# A two-helix minibinder and a BFD-like [2Fe-2S] domain

Our target is a BFD-like [2Fe-2S] binding domain-containing protein from Carboxydocella.

Target sequence: MAGCGQACCSQEGCGEKNQIPRCPICGNEGQPVSPRTLRNLLKTGLIEQIVEEDYHLCQNPECQVVYFHRELGQIFGRDALTVKVWWKDPGLDVPLCYCKGVTRGQIREAWEKGARTFAEIVKATGAMGGRRCEYENPAGRCCSSAIQAYLQELEGNINFG

Starting binder: NPEVERYFALQIVLLRLITRLSFLMIALIKAGPSKANRKRYKRILRLYRKLMRRFKRREREFKRKYQ

Every structure and binding effect here is a computed prediction, not an experimental measurement.

## Around the target's E48 and E71

Let's begin in the binder's second helix with R58K. The arginine it replaces forms a salt bridge with the target's E48. This edit is expected to help, and the mutant becomes the best design so far. The lysine keeps the bridge and also rests against E48, while binder K39 picks up a bridge to target E16. Perhaps the slimmer side chain fits this glutamate more comfortably.

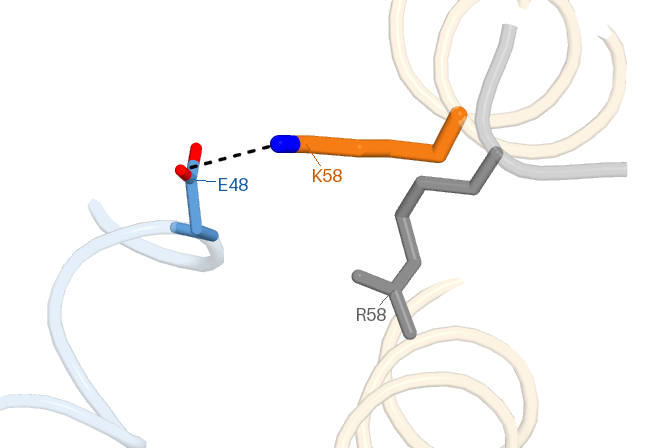
R58K beside target E48, with the old side chain in gray, the new one in orange and target residues in blue. Only one of the repeated predictions is pictured each time, with dashes for its possible hydrogen bonds; the discussion ignores those that don't recur across predictions.

Next come L24K and I29K together, both in the first helix. L24 lies against the target's E71, and I29 has no lasting contact with the target. The pair is expected to help, so we carry both forward. K24 keeps the contact and adds a salt bridge to E71, while K29 still finds no partner. Binder R20 loses its hydrogen bond to the backbone of target R70, and the K39 bridge disappears. Pairing a positive charge with E71 is a plausible reason for the gain, but we cannot separate the two edits.

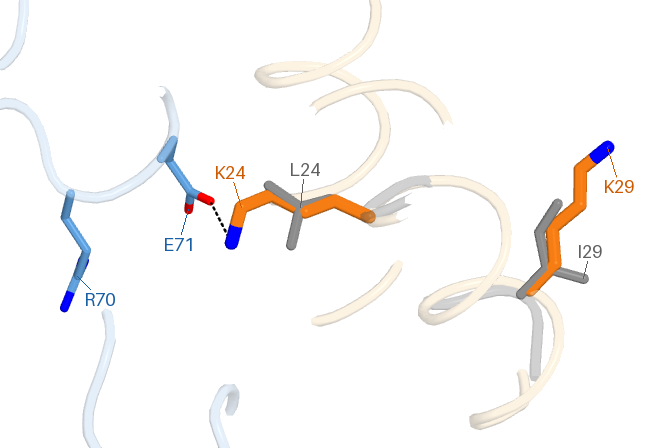
L24K and I29K with target R70 and E71, the old binder superimposed on the new pose.

Now take R43K, in the second helix, where the arginine currently bridges to the target's E16 and E71. Predicted binding stays about level, and we keep the arginine. The lysine pairs with target D54 instead. With several acidic residues in reach, one partner can apparently stand in for another.

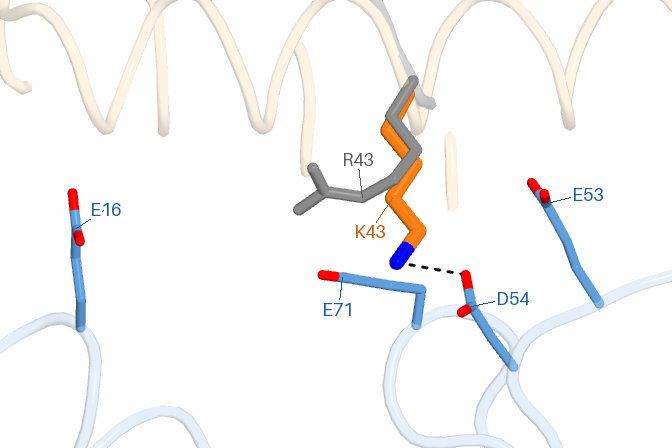
R43K with target E16, E53, D54 and E71.

## Facing the target's L72

Back in the first helix, we try L21K, replacing a leucine that leans on the target's L72. This is expected to hurt badly. The mutant cannot be placed reliably on the target, so we have no new contacts to read. A likely cause is that a charged group is a poor substitute in a contact between two leucines.

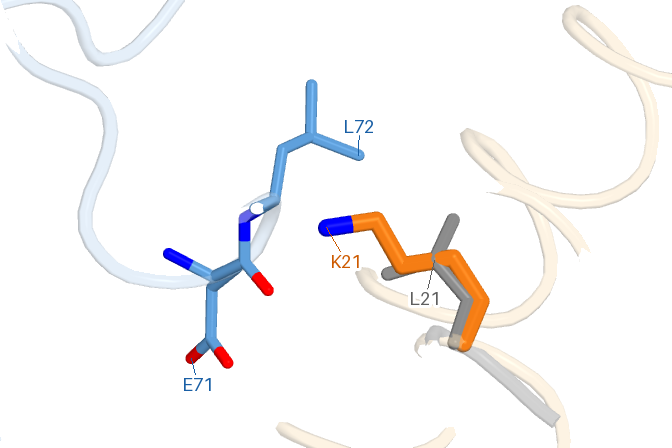
L21K near target E71 and L72, with the mutant superimposed on the earlier design's pose.

What about its neighbor, with R20M? The binder's arginine hydrogen-bonds to the backbone of target E71 and L72, and lies along L72 and G73. The edit is expected to hurt a great deal. Methionine still touches L72, but its side chain cannot donate hydrogen bonds. That suggests a greasy contact alone does not replace the arginine's hold on the loop backbone.

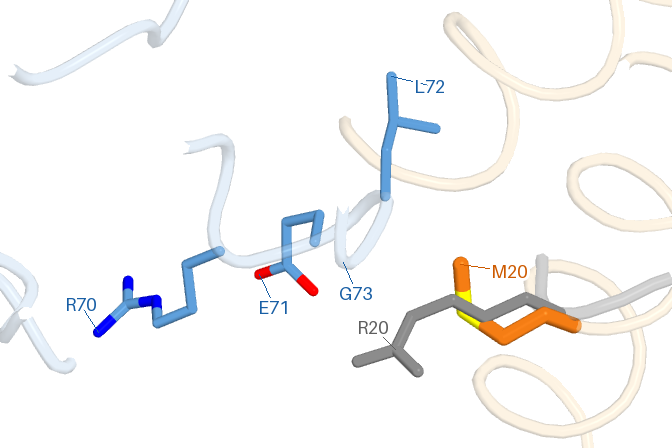
R20M with target R70, E71, L72 and G73.

R20W replaces that same arginine, with its backbone bonds and its contacts with L72 and G73. We expect this mutant to hurt as well, though less severely. Tryptophan touches L72 and, having a ring NH, keeps a hydrogen bond to the E71 backbone. The bond to L72 and the contact with G73 are gone, so it seems to do only part of arginine's job.

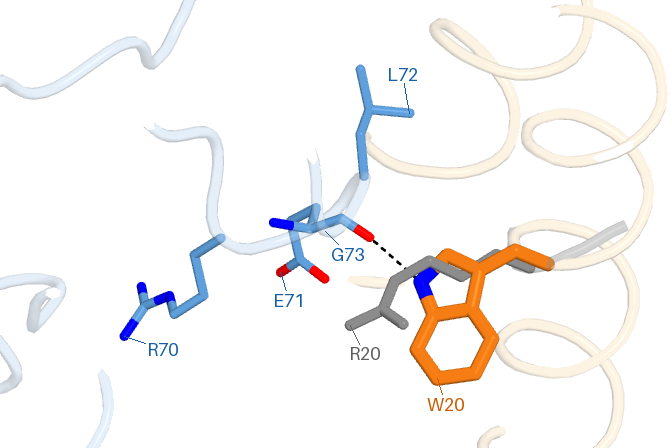
R20W with target R70, E71, L72 and G73.

## Along the first helix and across to the target's V51

With M25L, we change a first-helix methionine that has no regular partner on the target. The edit is expected to make little difference and is not kept. Leucine makes no lasting contact either, as we might expect of a conservative swap outside the interface.

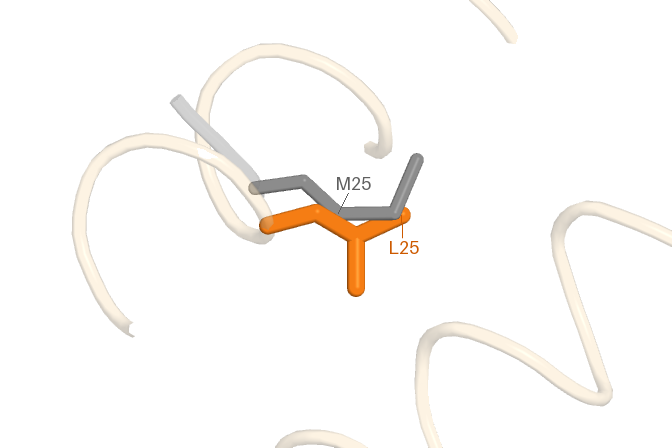
M25L, with no target residue close enough to draw.

Over on the second helix, L51S replaces the leucine that sits against the target's V51. Here the edit is expected to hurt substantially. No dependable binding pose emerges. Serine is small and polar, so it probably leaves the valine poorly covered, and it is also less inclined to form a helix.

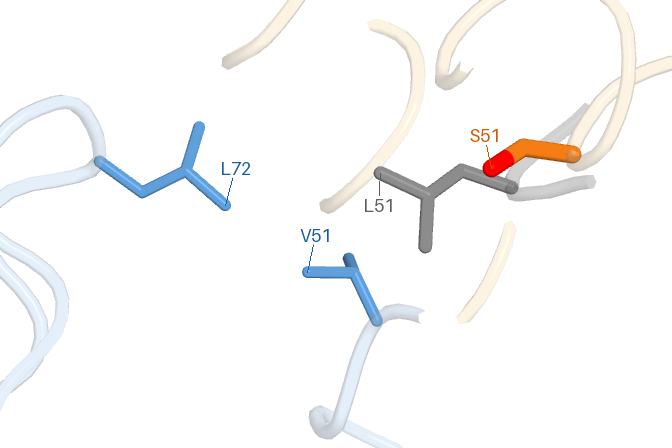
L51S with target V51 and L72.

L28I returns us to the first helix, at a leucine that makes no consistent contact with the target. Predicted binding hardly moves, and L28 stays. The isoleucine also remains out of contact, so the target probably has little opportunity to tell the two shapes apart.

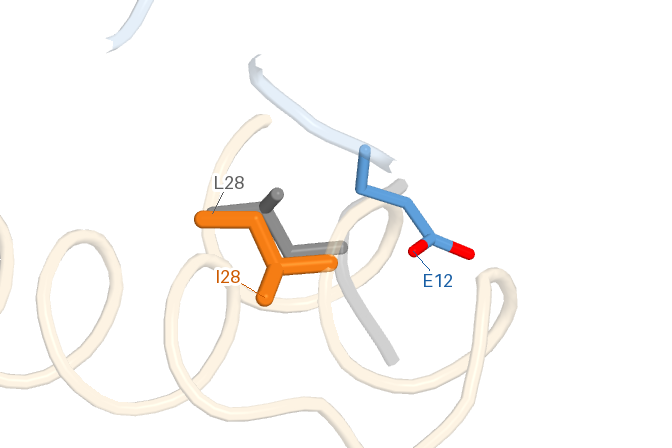
L28I with target E12.

## Near the target's E48, Q49 and Q74

Consider L14R, in the first helix, where the leucine only grazes the target's E48 and Q49. This is expected to hurt considerably. The arginine does form a salt bridge with E48, and binder L21 gains contact with target E71. But binder K58 loses its own bridge to E48, and binder K50 loses its bridge to target E52. The newcomer may be competing with K58 and shifting the second helix. Notice that a new salt bridge need not be a net gain.

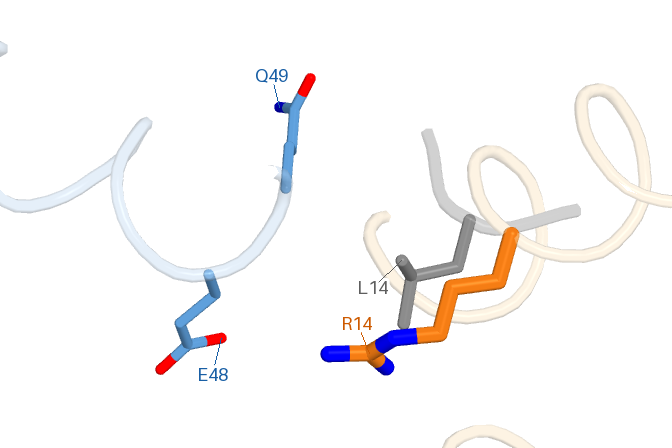
L14R with target E48 and Q49.

The next mutant combines L14Y with K58N, replacing both that lightly touching leucine and the lysine that bridges to E48. Together they are expected to be roughly neutral, and neither is kept. Y14 hydrogen-bonds to the backbone of E48, while N58 falls out of contact. Elsewhere, binder K50 settles against target E52, binder L51 loses touch with target V51, and binder R43 comes near the like charge of target R70. Gains and losses may cancel, though we cannot assign either edit its share.

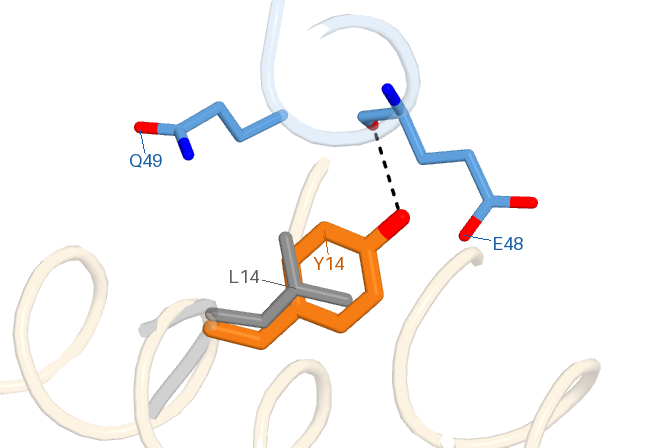
L14Y with target E48 and Q49.

One turn along the first helix comes L17K. This leucine rests against the target's L72 and Q74. The edit is expected to hurt sharply. The prediction no longer settles on a trustworthy pose. As at binder position 21, the likely trouble is putting a charge where a nonpolar side chain covered L72.

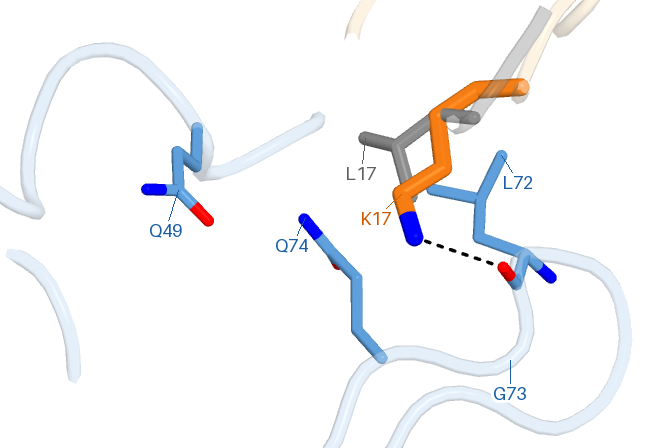
L17K with target Q49, L72, G73 and Q74.

## The binder's C-terminal end and the target's R70–G73 loop

K63R sits near the end of the second helix, where the lysine has no stable target contact. It is expected neither to help nor to hurt appreciably, so K63 remains. The arginine finds no partner either. Binder L21 gains contact with target E71 and binder R43 approaches target R70, but these distant shifts have no clear link to the edit.

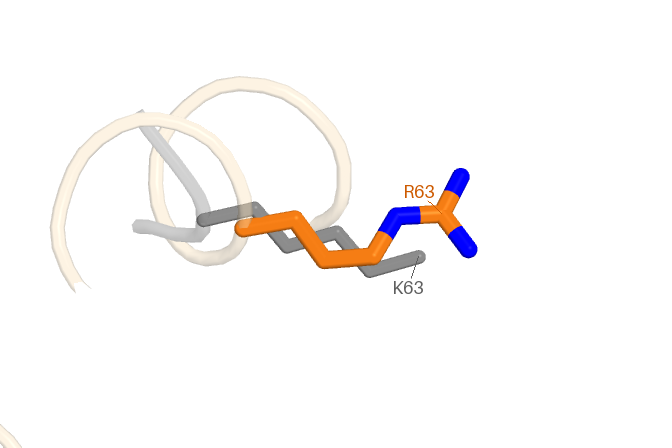
K63R, with no target residue near enough to show.

R20E reverses the charge of the binder arginine that bonds to the E71 and L72 backbone and touches L72 and G73. We expect it to hurt. Glutamate merely brushes E71 and L72. It has no side-chain hydrogen to offer the backbone carbonyls, and it brings a negative charge near E71. All three replacements therefore support a role for arginine's hydrogen bonds, although the contacts do not explain why methionine fares worse than glutamate.

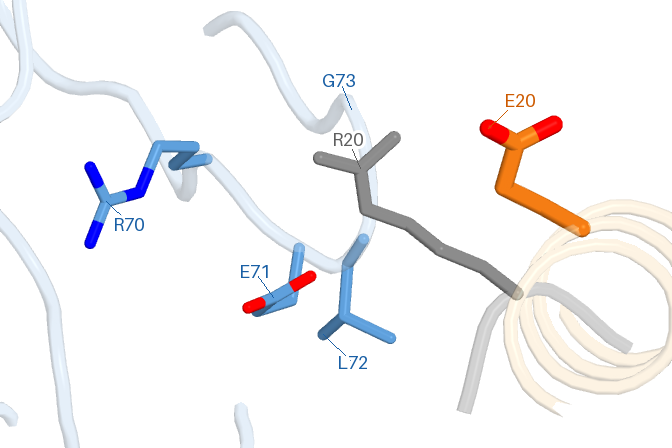
R20E with target R70, E71, L72 and G73.

## From the target's V51 to E71

Now for L47I, in the second helix, where the leucine touches the target's V51. This edit is expected to help, and it joins the best design so far. Isoleucine keeps V51 and also reaches target E53. Binder L21 gains contact with target E71, while binder K50 gives up its bridge to target E52. Isoleucine branches closer to the backbone, which may fit this stretch of loop more snugly.

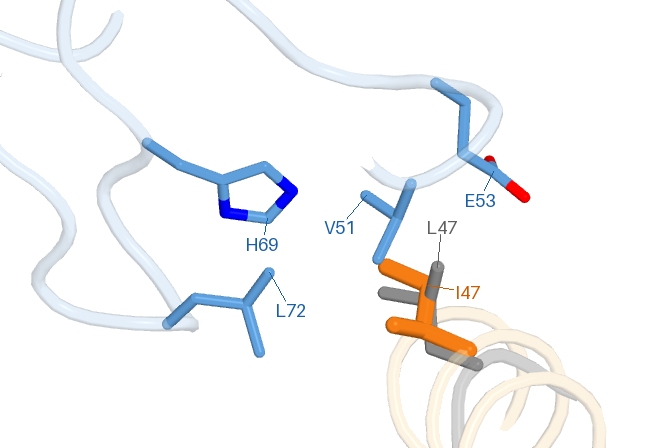
L47I with target V51, E53, H69 and L72.

From there we try I47Y, replacing the isoleucine that now touches V51 and E53. The mutant is expected to hurt, so isoleucine stays. Tyrosine keeps those contacts, extends to target D54, H69 and E71, and hydrogen-bonds to D54. Binder K50 moves against target E52, and binder R54 and K58 against target E48. However, binder L21 loses E71, and binder R54 loses a salt bridge to E52. The bulky ring may be pushing its neighbors out of position, despite touching more of the target itself.

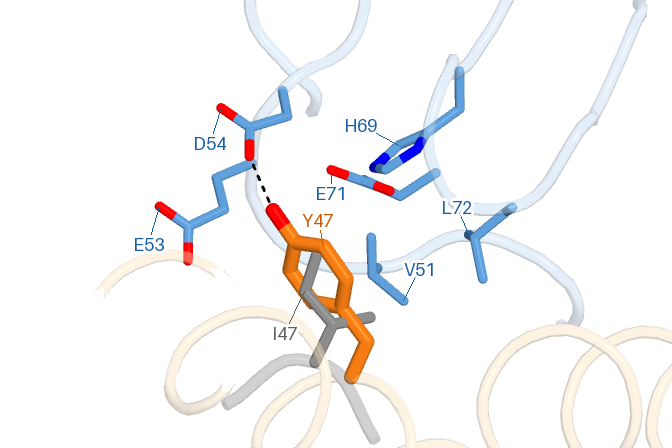
I47Y with target V51, E53, D54, H69, E71 and L72.

K39H changes a second-helix lysine that, in the best design so far, has no steady partner. Its expected effect is negligible, and we leave it behind. Histidine does not engage the target either, suggesting that the earlier bridge from this position to target E16 was incidental.

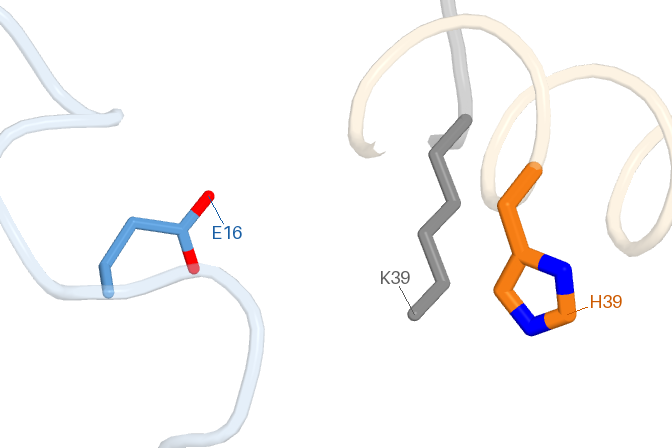
K39H with target E16.

We also revisit L21K, now with I47 in place and the binder's L21 touching both E71 and L72 on the target. Once more, it is expected to hurt severely. The mutant has no reliable pose. An acidic neighbor might seem inviting for lysine, but it apparently cannot make up for losing the nonpolar contact with L72.

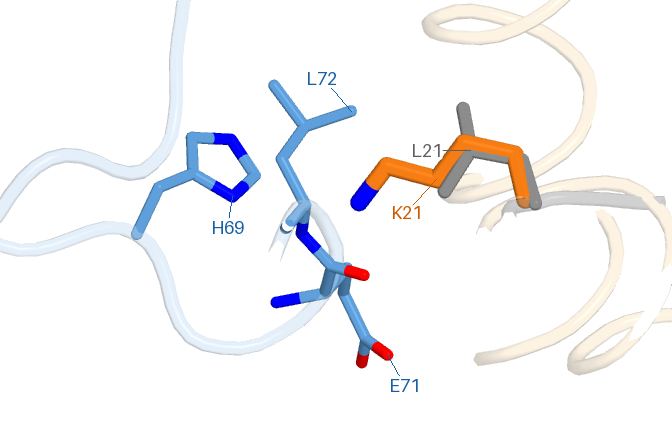
L21K near target H69, E71 and L72, with the mutant overlaid on the earlier design's pose.

## What this target wants from a binder

The best design overall carries L24K, I29K, L47I and R58K. It is predicted to bind far better than the starting design, and its modelled interface is a confident one.

Final binder: NPEVERYFALQIVLLRLITRLSFKMIALKKAGPSKANRKRYKRILRIYRKLMRRFKRKEREFKRKYQ

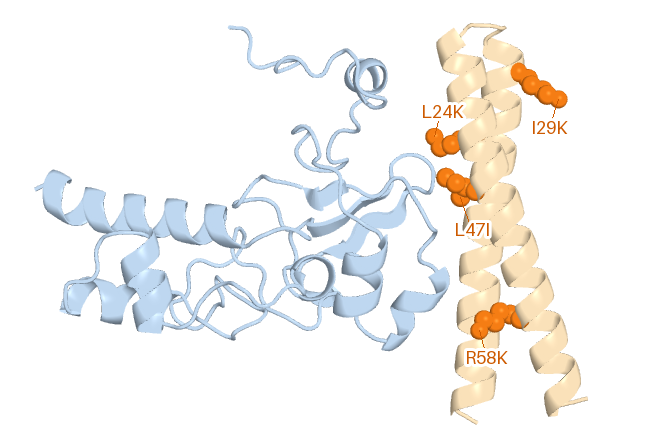
The whole final complex, with the target in pale blue, the binder in pale orange and the side chains that differ from the start as orange spheres.

The predictions favor a nonpolar center. Keep binder L17 and L21 against target L72, and binder L51 against target V51. At binder position 47, also facing V51, they prefer isoleucine to either leucine or the larger tyrosine. Beside this center they favor arginine at binder position 20, where it can both lie along the target's loop and hydrogen-bond to its backbone.

Around that center, the predictions favor positive side chains facing the target's acidic residues. Binder K24 and R40 pair with target E71, R43 with D54, R46 with E53, R54 with E52, and K58 with E48. Of these, position 43 accepts lysine or arginine, position 58 does better with lysine than arginine, and K24 was tested only alongside K29. The conservative or modest swaps at binder positions 25, 28, 39 and 63 change little.

Finally, the predictions argue against lysine at binder positions 17 and 21, serine at 51, arginine at 14, and methionine, tryptophan or glutamate at 20. Even on this acidic surface, they favor an extra charge or contact only when it leaves the nonpolar center and the surrounding interactions largely in place.